# Designing a minibinder against CutA

The target is the bacterial cation tolerance protein CutA.

Target sequence: MKYCCILSTVPGIKRARILAGLLISRRLAACVQILPGLESHYRWRGKKETSKEVLLLIKTQVSNYKRLEKTLLENHPYEVPEIICLPITKGSKAYLDWISKEVTAL

Starting binder sequence: MTEEEKEKFLDELLDQFLEFLYEFSEKNDPTSEEGIKAFDEMYEFFQKLAKKYGVDKFLDKIN

Here is the predicted structure of the unmutated complex.
Amino acid sequence: MKYCCILSTVPGIKRARILAGLLISRRLAACVQILPGLESHYRWRGKKETSKEVLLLIKTQVSNYKRLEKTLLENHPYEVPEIICLPITKGSKAYLDWISKEVTAL
Amino acid sequence: MTEEEKEKFLDELLDQFLEFLYEFSEKNDPTSEEGIKAFDEMYEFFQKLAKKYGVDKFLDKIN
Repeated sequence: MKYCCILSTVPGIKRARILAGLLISRRLAACVQILPGLESHYRWRGKKETSKEVLLLIKTQVSNYKRLEKTLLENHPYEVPEIICLPITKGSKAYLDWISKEVTAL
Repeated sequence: MTEEEKEKFLDELLDQFLEFLYEFSEKNDPTSEEGIKAFDEMYEFFQKLAKKYGVDKFLDKIN
């Protein structure tokens, strides 16, 4: 697959905006959508946790994944950040072409 | 500054920083070695400024 959607979560909107700014301005992502209002339920170090989180939906090309992951890891507040790459199997041609145009220097 | 005033200051600082990043990326090649270095320096400056005024703690406030 040439295109992907990357999921990552952060505790708040300000961090999400920083990450979006870094990814967009560096041409690592074509689009970063920020969705607040997650309620996350999980276990961490043997304890049940519930947190409010913000989701980032990041649209890019698979070839940018390693550089994008590095940027997220270096600037992410969590010890074990959620960074999941989902391949885009189908999309409208105009939209996918736009992703290619907006990321990477050719 | 009160805690509320500090948080508002961070919001304003963040808005200006992001606008500056986007403007710079429109005028310069962000994938060149020079562009990458410039982006790193701008982000480091923002981080230093937020820390200097004790507002960096609000970057990860739950909301």

All the structures and binding effects described here are computed predictions, not laboratory measurements.

## Along the target's helical face

The L18F change is predicted to hurt binding badly. In the binder's first helix, L18 rests against the target's R17, whereas the phenylalanine contacts the target's I18, G21 and L22. Binder residues L14 and D15 also lose R17. Although binder F39 gains contact with the target's L22, the added nonpolar packing apparently cannot repay the loss of that arginine.

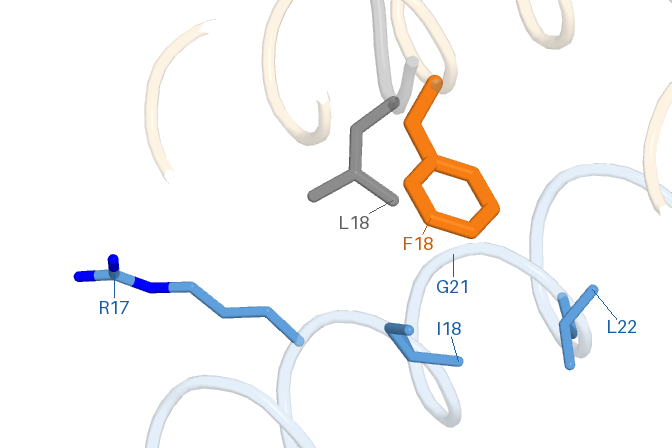
L18F near the target's R17, I18, G21 and L22, with the old side chain in gray, the new one in orange and target residues in blue. These views use one predicted model apiece and draw its polar contacts as dashes; only those that persist from model to model count as bonds in the text.

In terms of predicted binding, F39Y is a long step backward from the working design, which is still the starting sequence. F39, in the binder's second helix, lies against the target's S25. With tyrosine, no reliable bound arrangement emerges. The site may lack room for the extra hydroxyl, but there are no new contacts to confirm this.

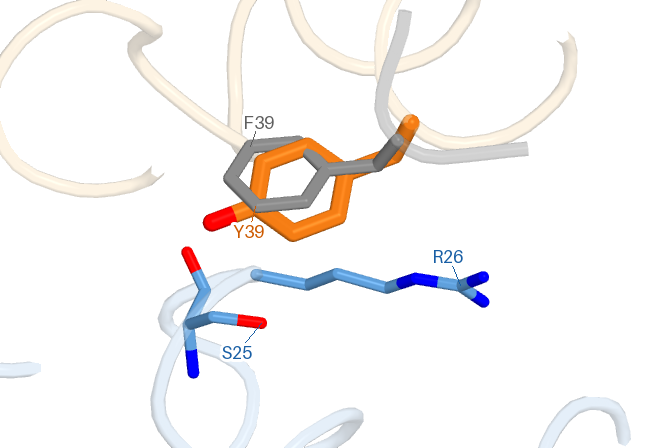
F39Y laid onto the earlier design's pose, near the target's S25 and R26.

The S25G variant is expected to bind the target about as well as the working design. The binder's S25, in the first helix, touches the target's own S25. Glycine gives up that contact and makes a backbone hydrogen bond to the target's R27, perhaps an even trade. The swap is not kept.

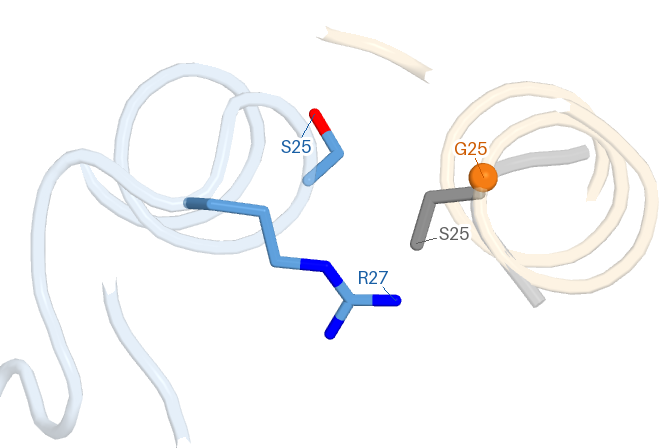
S25G beside the target's S25 and R27.

## Around the binder's C-terminus

Here is what D60F does to this binder: it sharply lowers predicted affinity. D60, in the third helix, forms a salt bridge with the target's R15 and sits against its P11 and P77. The phenylalanine design has no dependable placement on the target. A neutral ring cannot pair charges with an arginine, which may be the missing anchor.

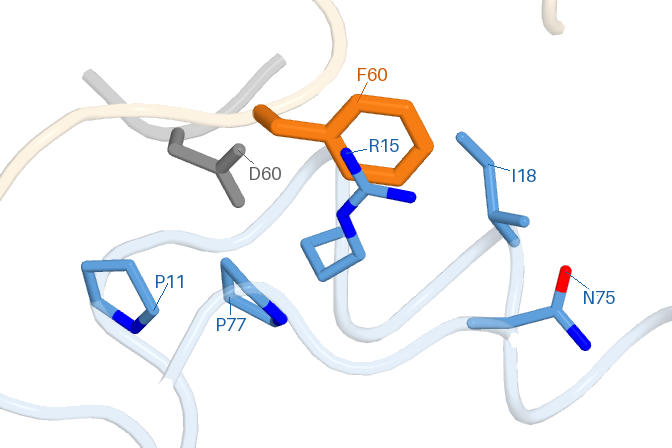
D60F laid onto the earlier design's pose, near the target's P11, R15, I18, N75 and P77.

The F58L/I62N variant is predicted to be a stronger binder than the working design. Position 58, in the third helix, only grazes the target's K14 with either side chain. In the binder's tail, I62 leans on the target's K52, and asparagine keeps that contact while hydrogen bonding to the backbone of the target's P11 and K52. Elsewhere, binder S25 gains a hydrogen bond to the backbone of target S25, binder N63 reaches target G12, and binder E7 loses its salt bridge to target K14.

An amide suits exposed backbone, so N62 is a plausible source of the gain, though neither swap is tested alone. Both enter the working design.

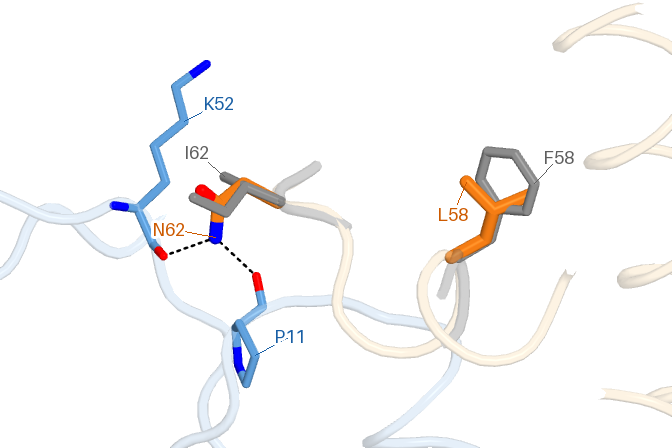
I62N and F58L, with the target's P11 and K52.

## Charged contacts and the second helix

The D40E/D60K change is expected to hurt binding severely. D40, in the binder's second helix, pairs with the target's R26, just as binder D60 pairs with its R15. The design yields no trustworthy complex. Glutamate preserves the charge at 40, while lysine puts a positive charge by an arginine. That makes D60K the likelier cause, but the effects cannot be separated.

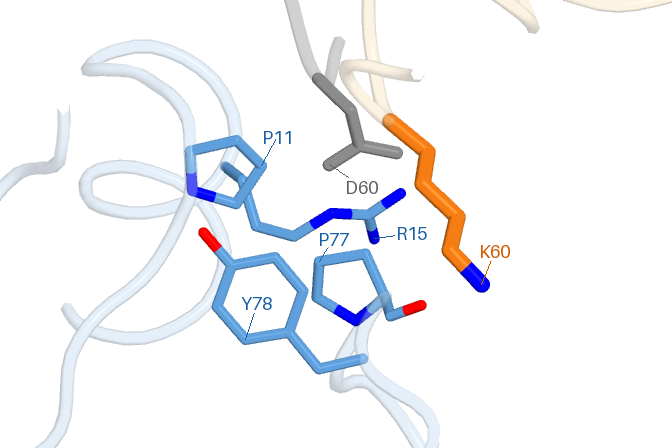
D60K laid onto the earlier design's pose, near the target's P11, R15, P77 and Y78.

For modelled binding, Q47F is a step backward. Q47, in the second helix, has no consistent partner on the target, while phenylalanine reaches the target's I18. Binder F39 also gains target R26, and binder N63 loses target G12. These changes do not clearly explain the decline, a reminder that a new hydrophobic contact need not help.

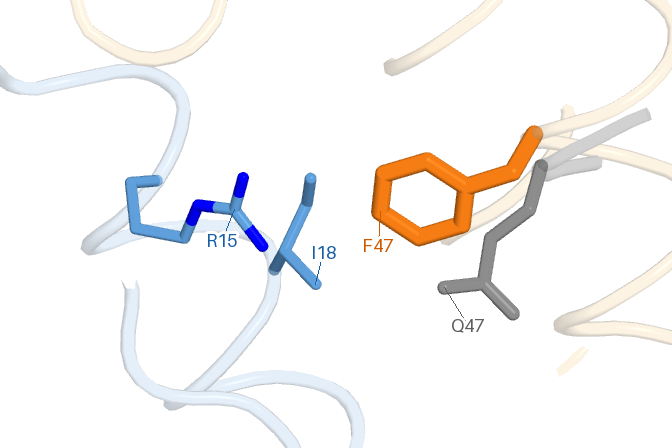
Q47F near the target's R15 and I18.

The D15N/F46Q variant is predicted to bind the target far worse than the working design. D15, in the first helix, loses its salt bridge to the target's R17, and F46, in the second, loses its packing on the target's I18. Neither amide finds a lasting partner. New contacts from binder L21 to target G21 and L22, and from binder F39 to target R26, seem poor compensation. Either swap, or both, could be responsible.

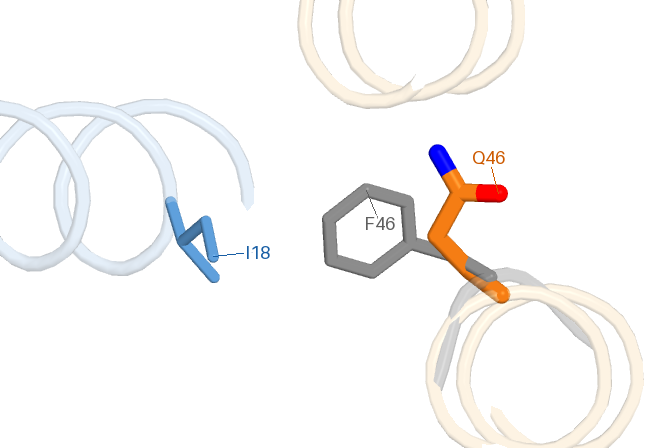
F46Q beside the target's I18.

Y43L raises this binder's predicted affinity. Y43, in the second helix, touches the target's I18, L22 and N75 and hydrogen bonds to N75. Leucine keeps only L22. However, binder E7 recovers its salt bridge to target K14, binder L21 meets target G21, and binder F39 meets target R26, while the tail's contact with target G12 goes. A smaller side chain may let the helices settle more closely, outweighing the lost hydrogen bond. The working design now includes Y43L.

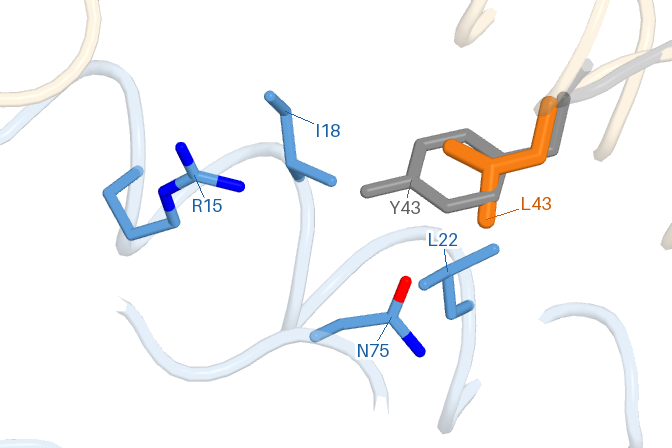
Y43L among the target's R15, I18, L22 and N75.

## Near the target's P11 to R17 stretch

The E7S/N62F variant is expected to be a weaker binder than the working design. Early in the first helix, serine replaces E7's salt bridge and packing on the target's K14 with a hydrogen bond. In the tail, phenylalanine still touches the target's K52 but cannot make asparagine's hydrogen bonds to the target backbone. Both swaps weaken polar interactions, so neither can be singled out.

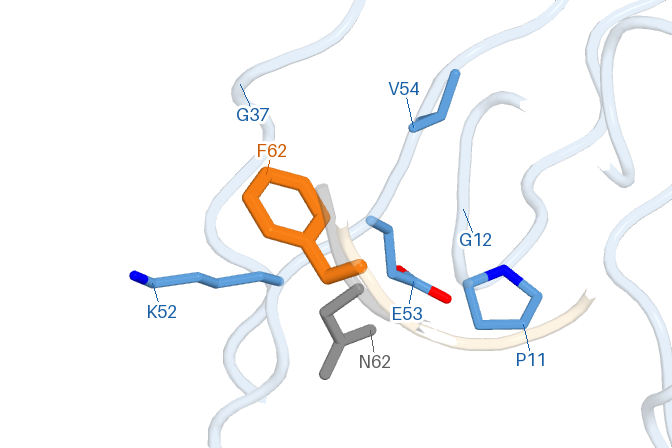
N62F with the target's P11, G12, G37, K52, E53 and V54.

The D60G change is predicted to hurt binding greatly. Glycine removes the side chain that engages the target's R15, P11 and P77, and no convincing binding mode remains. It may also loosen the third helix. Since large, positive and minimal replacements all give this result, the simplest inference is that the aspartate itself matters.

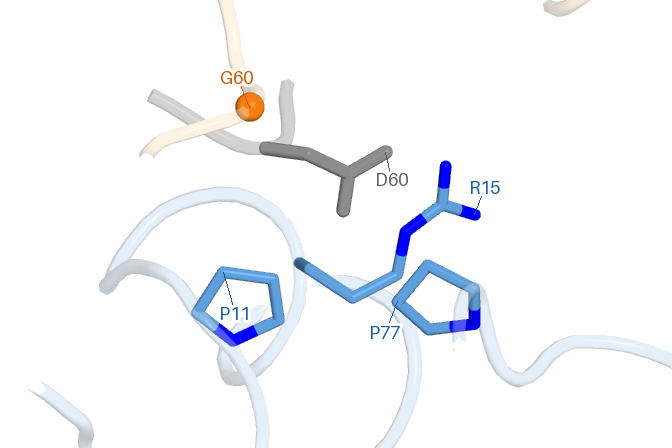
D60G laid onto the earlier design's pose, near the target's P11, R15 and P77.

In terms of computed binding, D11E falls behind the working design. D11, in the first helix, forms a salt bridge with the target's K14. Glutamate, one carbon longer, pairs instead with the target's R17, which binder D15 already serves. Leaving K14 is the probable cost: preserving a charge does not guarantee preserving its partner.

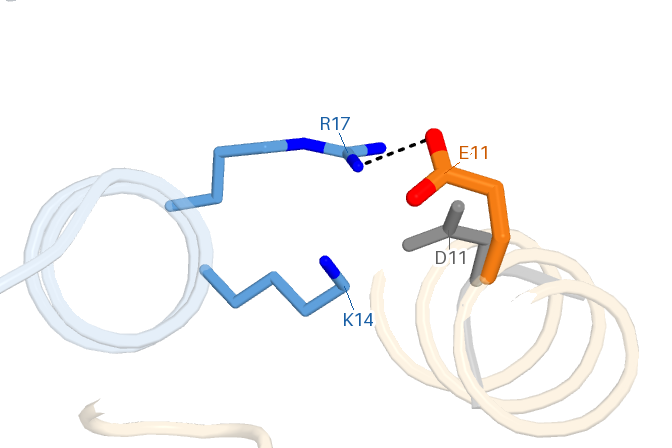
D11E with the target's K14 and R17.

The N63D variant is modelled as binding the target about as well as the working design. The binder's terminal N63 only brushes the target's P11, I13 and K52. Aspartate settles against target G12 and I13 and hydrogen bonds to the I13 backbone, but binder P30 loses target R27 and binder N62 loses its packing on target K52. Gains and losses seem to cancel, and N63 stays.

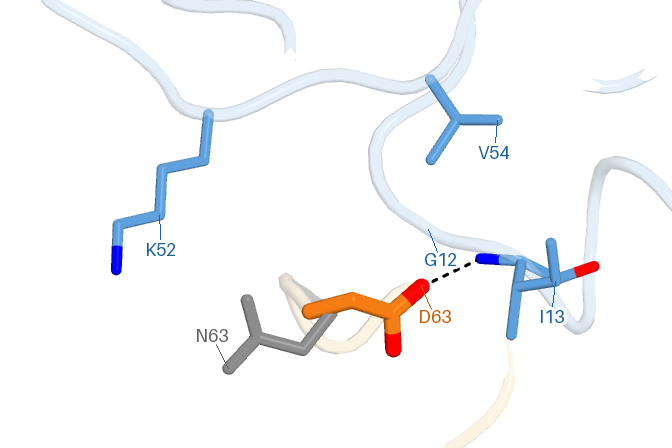
N63D near the target's G12, I13, K52 and V54.

## Across the target's I18, G21 and L22

Here is the predicted effect of F46Y: it lowers affinity. F46, in the second helix, lies on the target's I18, but tyrosine holds no stable contact. Binder S25 also loses its hydrogen bond to the backbone of target S25. Both glutamine and tyrosine lose I18 from this position, which suggests that it needs a fully nonpolar side chain.

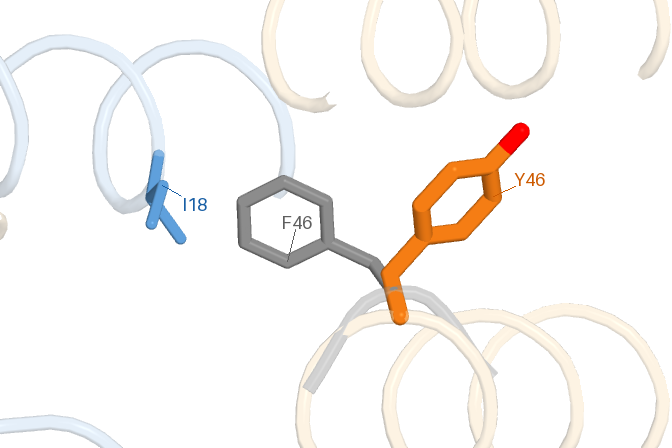
F46Y beside the target's I18.

The D11F/L21F variant is predicted to be a much weaker binder than the working design. Both swaps are in the first helix. F11 spreads over the target's I13, K14 and R17 but gives up the K14 salt bridge. F21 keeps leucine's contact with target G21 and adds target L22. Meanwhile, binder Y22 loses target G21, and binder S25 and N62 lose hydrogen bonds to the backbone of target S25 and P11, respectively. The rings may unsettle the fit, though their separate effects are unknown.

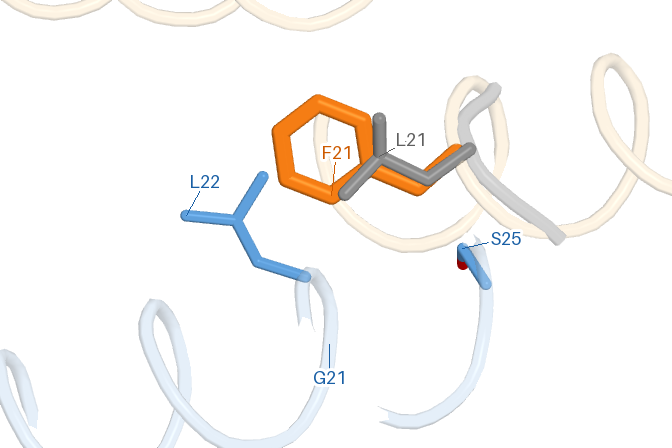
L21F near the target's G21, L22 and S25.

## At the target's S25, R26 and R27

The F39L change is expected to help binding. From the second helix, leucine touches the target's S25 and R26, as phenylalanine does. The differences arise nearby: binder S25 now hydrogen bonds to the target's R27, including through backbone, and binder T31 moves from the target's T104 to R27. Less bulk at 39 may let the binder's loop region approach that arginine, consistent with the poor prediction for tyrosine. F39L joins the working design.

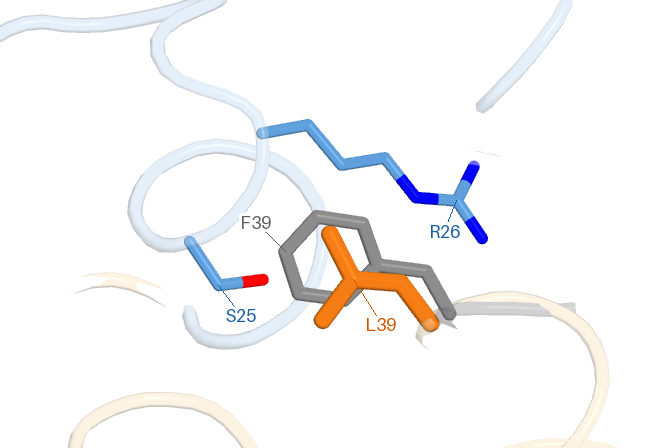
F39L with the target's S25 and R26.

For predicted binding, P30W is a major step backward. P30, in the loop between the first two helices, rests on the target's R27. With tryptophan, the binder cannot be placed with any confidence. Proline is compact and restricts the backbone, so its replacement may disturb the loop's shape, although no contacts are available to check this.

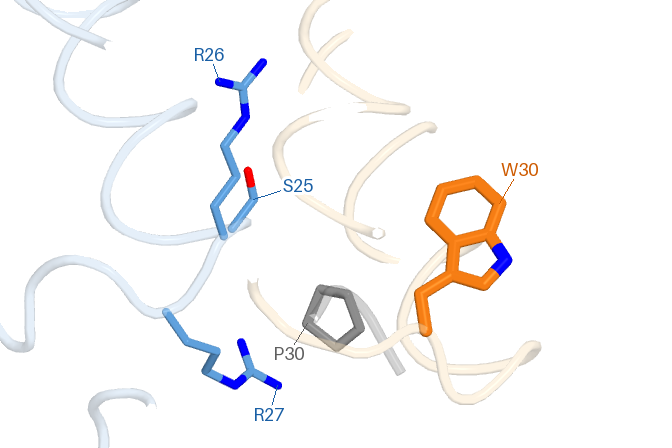
P30W laid onto the earlier design's pose, near the target's S25, R26 and R27.

The L39F/L43V variant is predicted to bind the target less well than the working design. Both second-helix positions keep their partners: target S25 and R26 for 39, and target L22 for 43. Yet binder S25 and P30 lose target R27, and binder D40 comes near the like-charged target E74. Binder L21 gains target L22 and binder P30 gains target R26, apparently too little in return. Restoring phenylalanine undoes an earlier predicted gain, so valine's own effect is unclear.

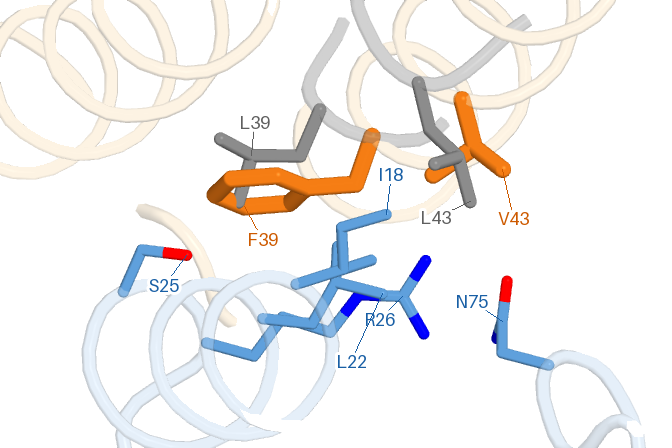
L39F and L43V with the target's I18, L22, S25, R26 and N75.

D15A/P30D sharply lowers this binder's modelled affinity. Alanine in the first helix gives up the salt bridge to the target's R17. In the loop, aspartate keeps proline's contact with the target's R27 and adds a salt bridge, but binder S25 loses its hydrogen bonds to R27. The new charge pair does not make up for the losses, which could stem from the missing D15, an altered loop or both.

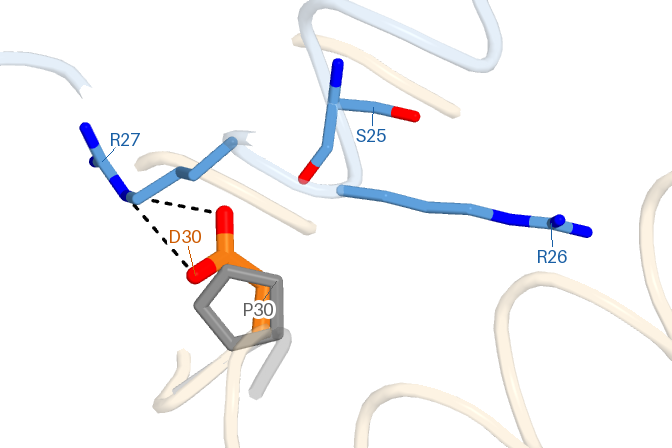
P30D near the target's S25, R26 and R27.

## The whole interface

The best design carries F39L/Y43L/F58L/I62N. It is predicted to bind far better than the starting sequence, with a confidently modelled interface.

Final binder sequence: MTEEEKEKFLDELLDQFLEFLYEFSEKNDPTSEEGIKALDEMLEFFQKLAKKYGVDKLLDKNN

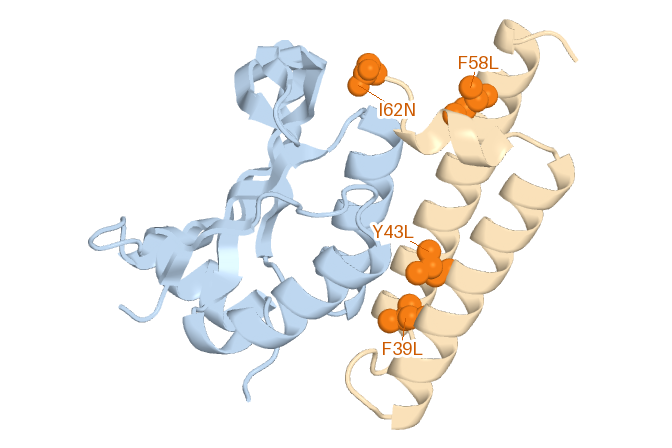
The final complex, with the target in pale blue, the binder in pale orange and side chains that differ from the start as orange spheres.

The predictions favor a binder that meets this target's basic residues with aspartates: D11 for K14, D15 for R17, D40 for R26 and D60 for R15. The evidence is strongest for D60, and D11 fares better than glutamate. D15 and D40 are only altered alongside other swaps, so their individual roles are less certain.

Between these charges, the predictions favor nonpolar side chains that fit without crowding. Binder L10, L14, L18, L21 and Y22 line the target helix from K14 to I24, and binder F46 and L59 cover its I18. Leucine is preferred at binder position 43, against target L22, and at 39, against target S25 and R26.

At the edges, the favored design keeps proline at 30 beside the target's R27 and uses asparagine at 62 to bond with exposed target backbone. Binder positions 25 and 63 tolerate the swaps tried. The changes to avoid are removing the key aspartates, adding a hydroxyl to the rings at 39 or 46, and introducing aromatic bulk at 18, 30 or 47.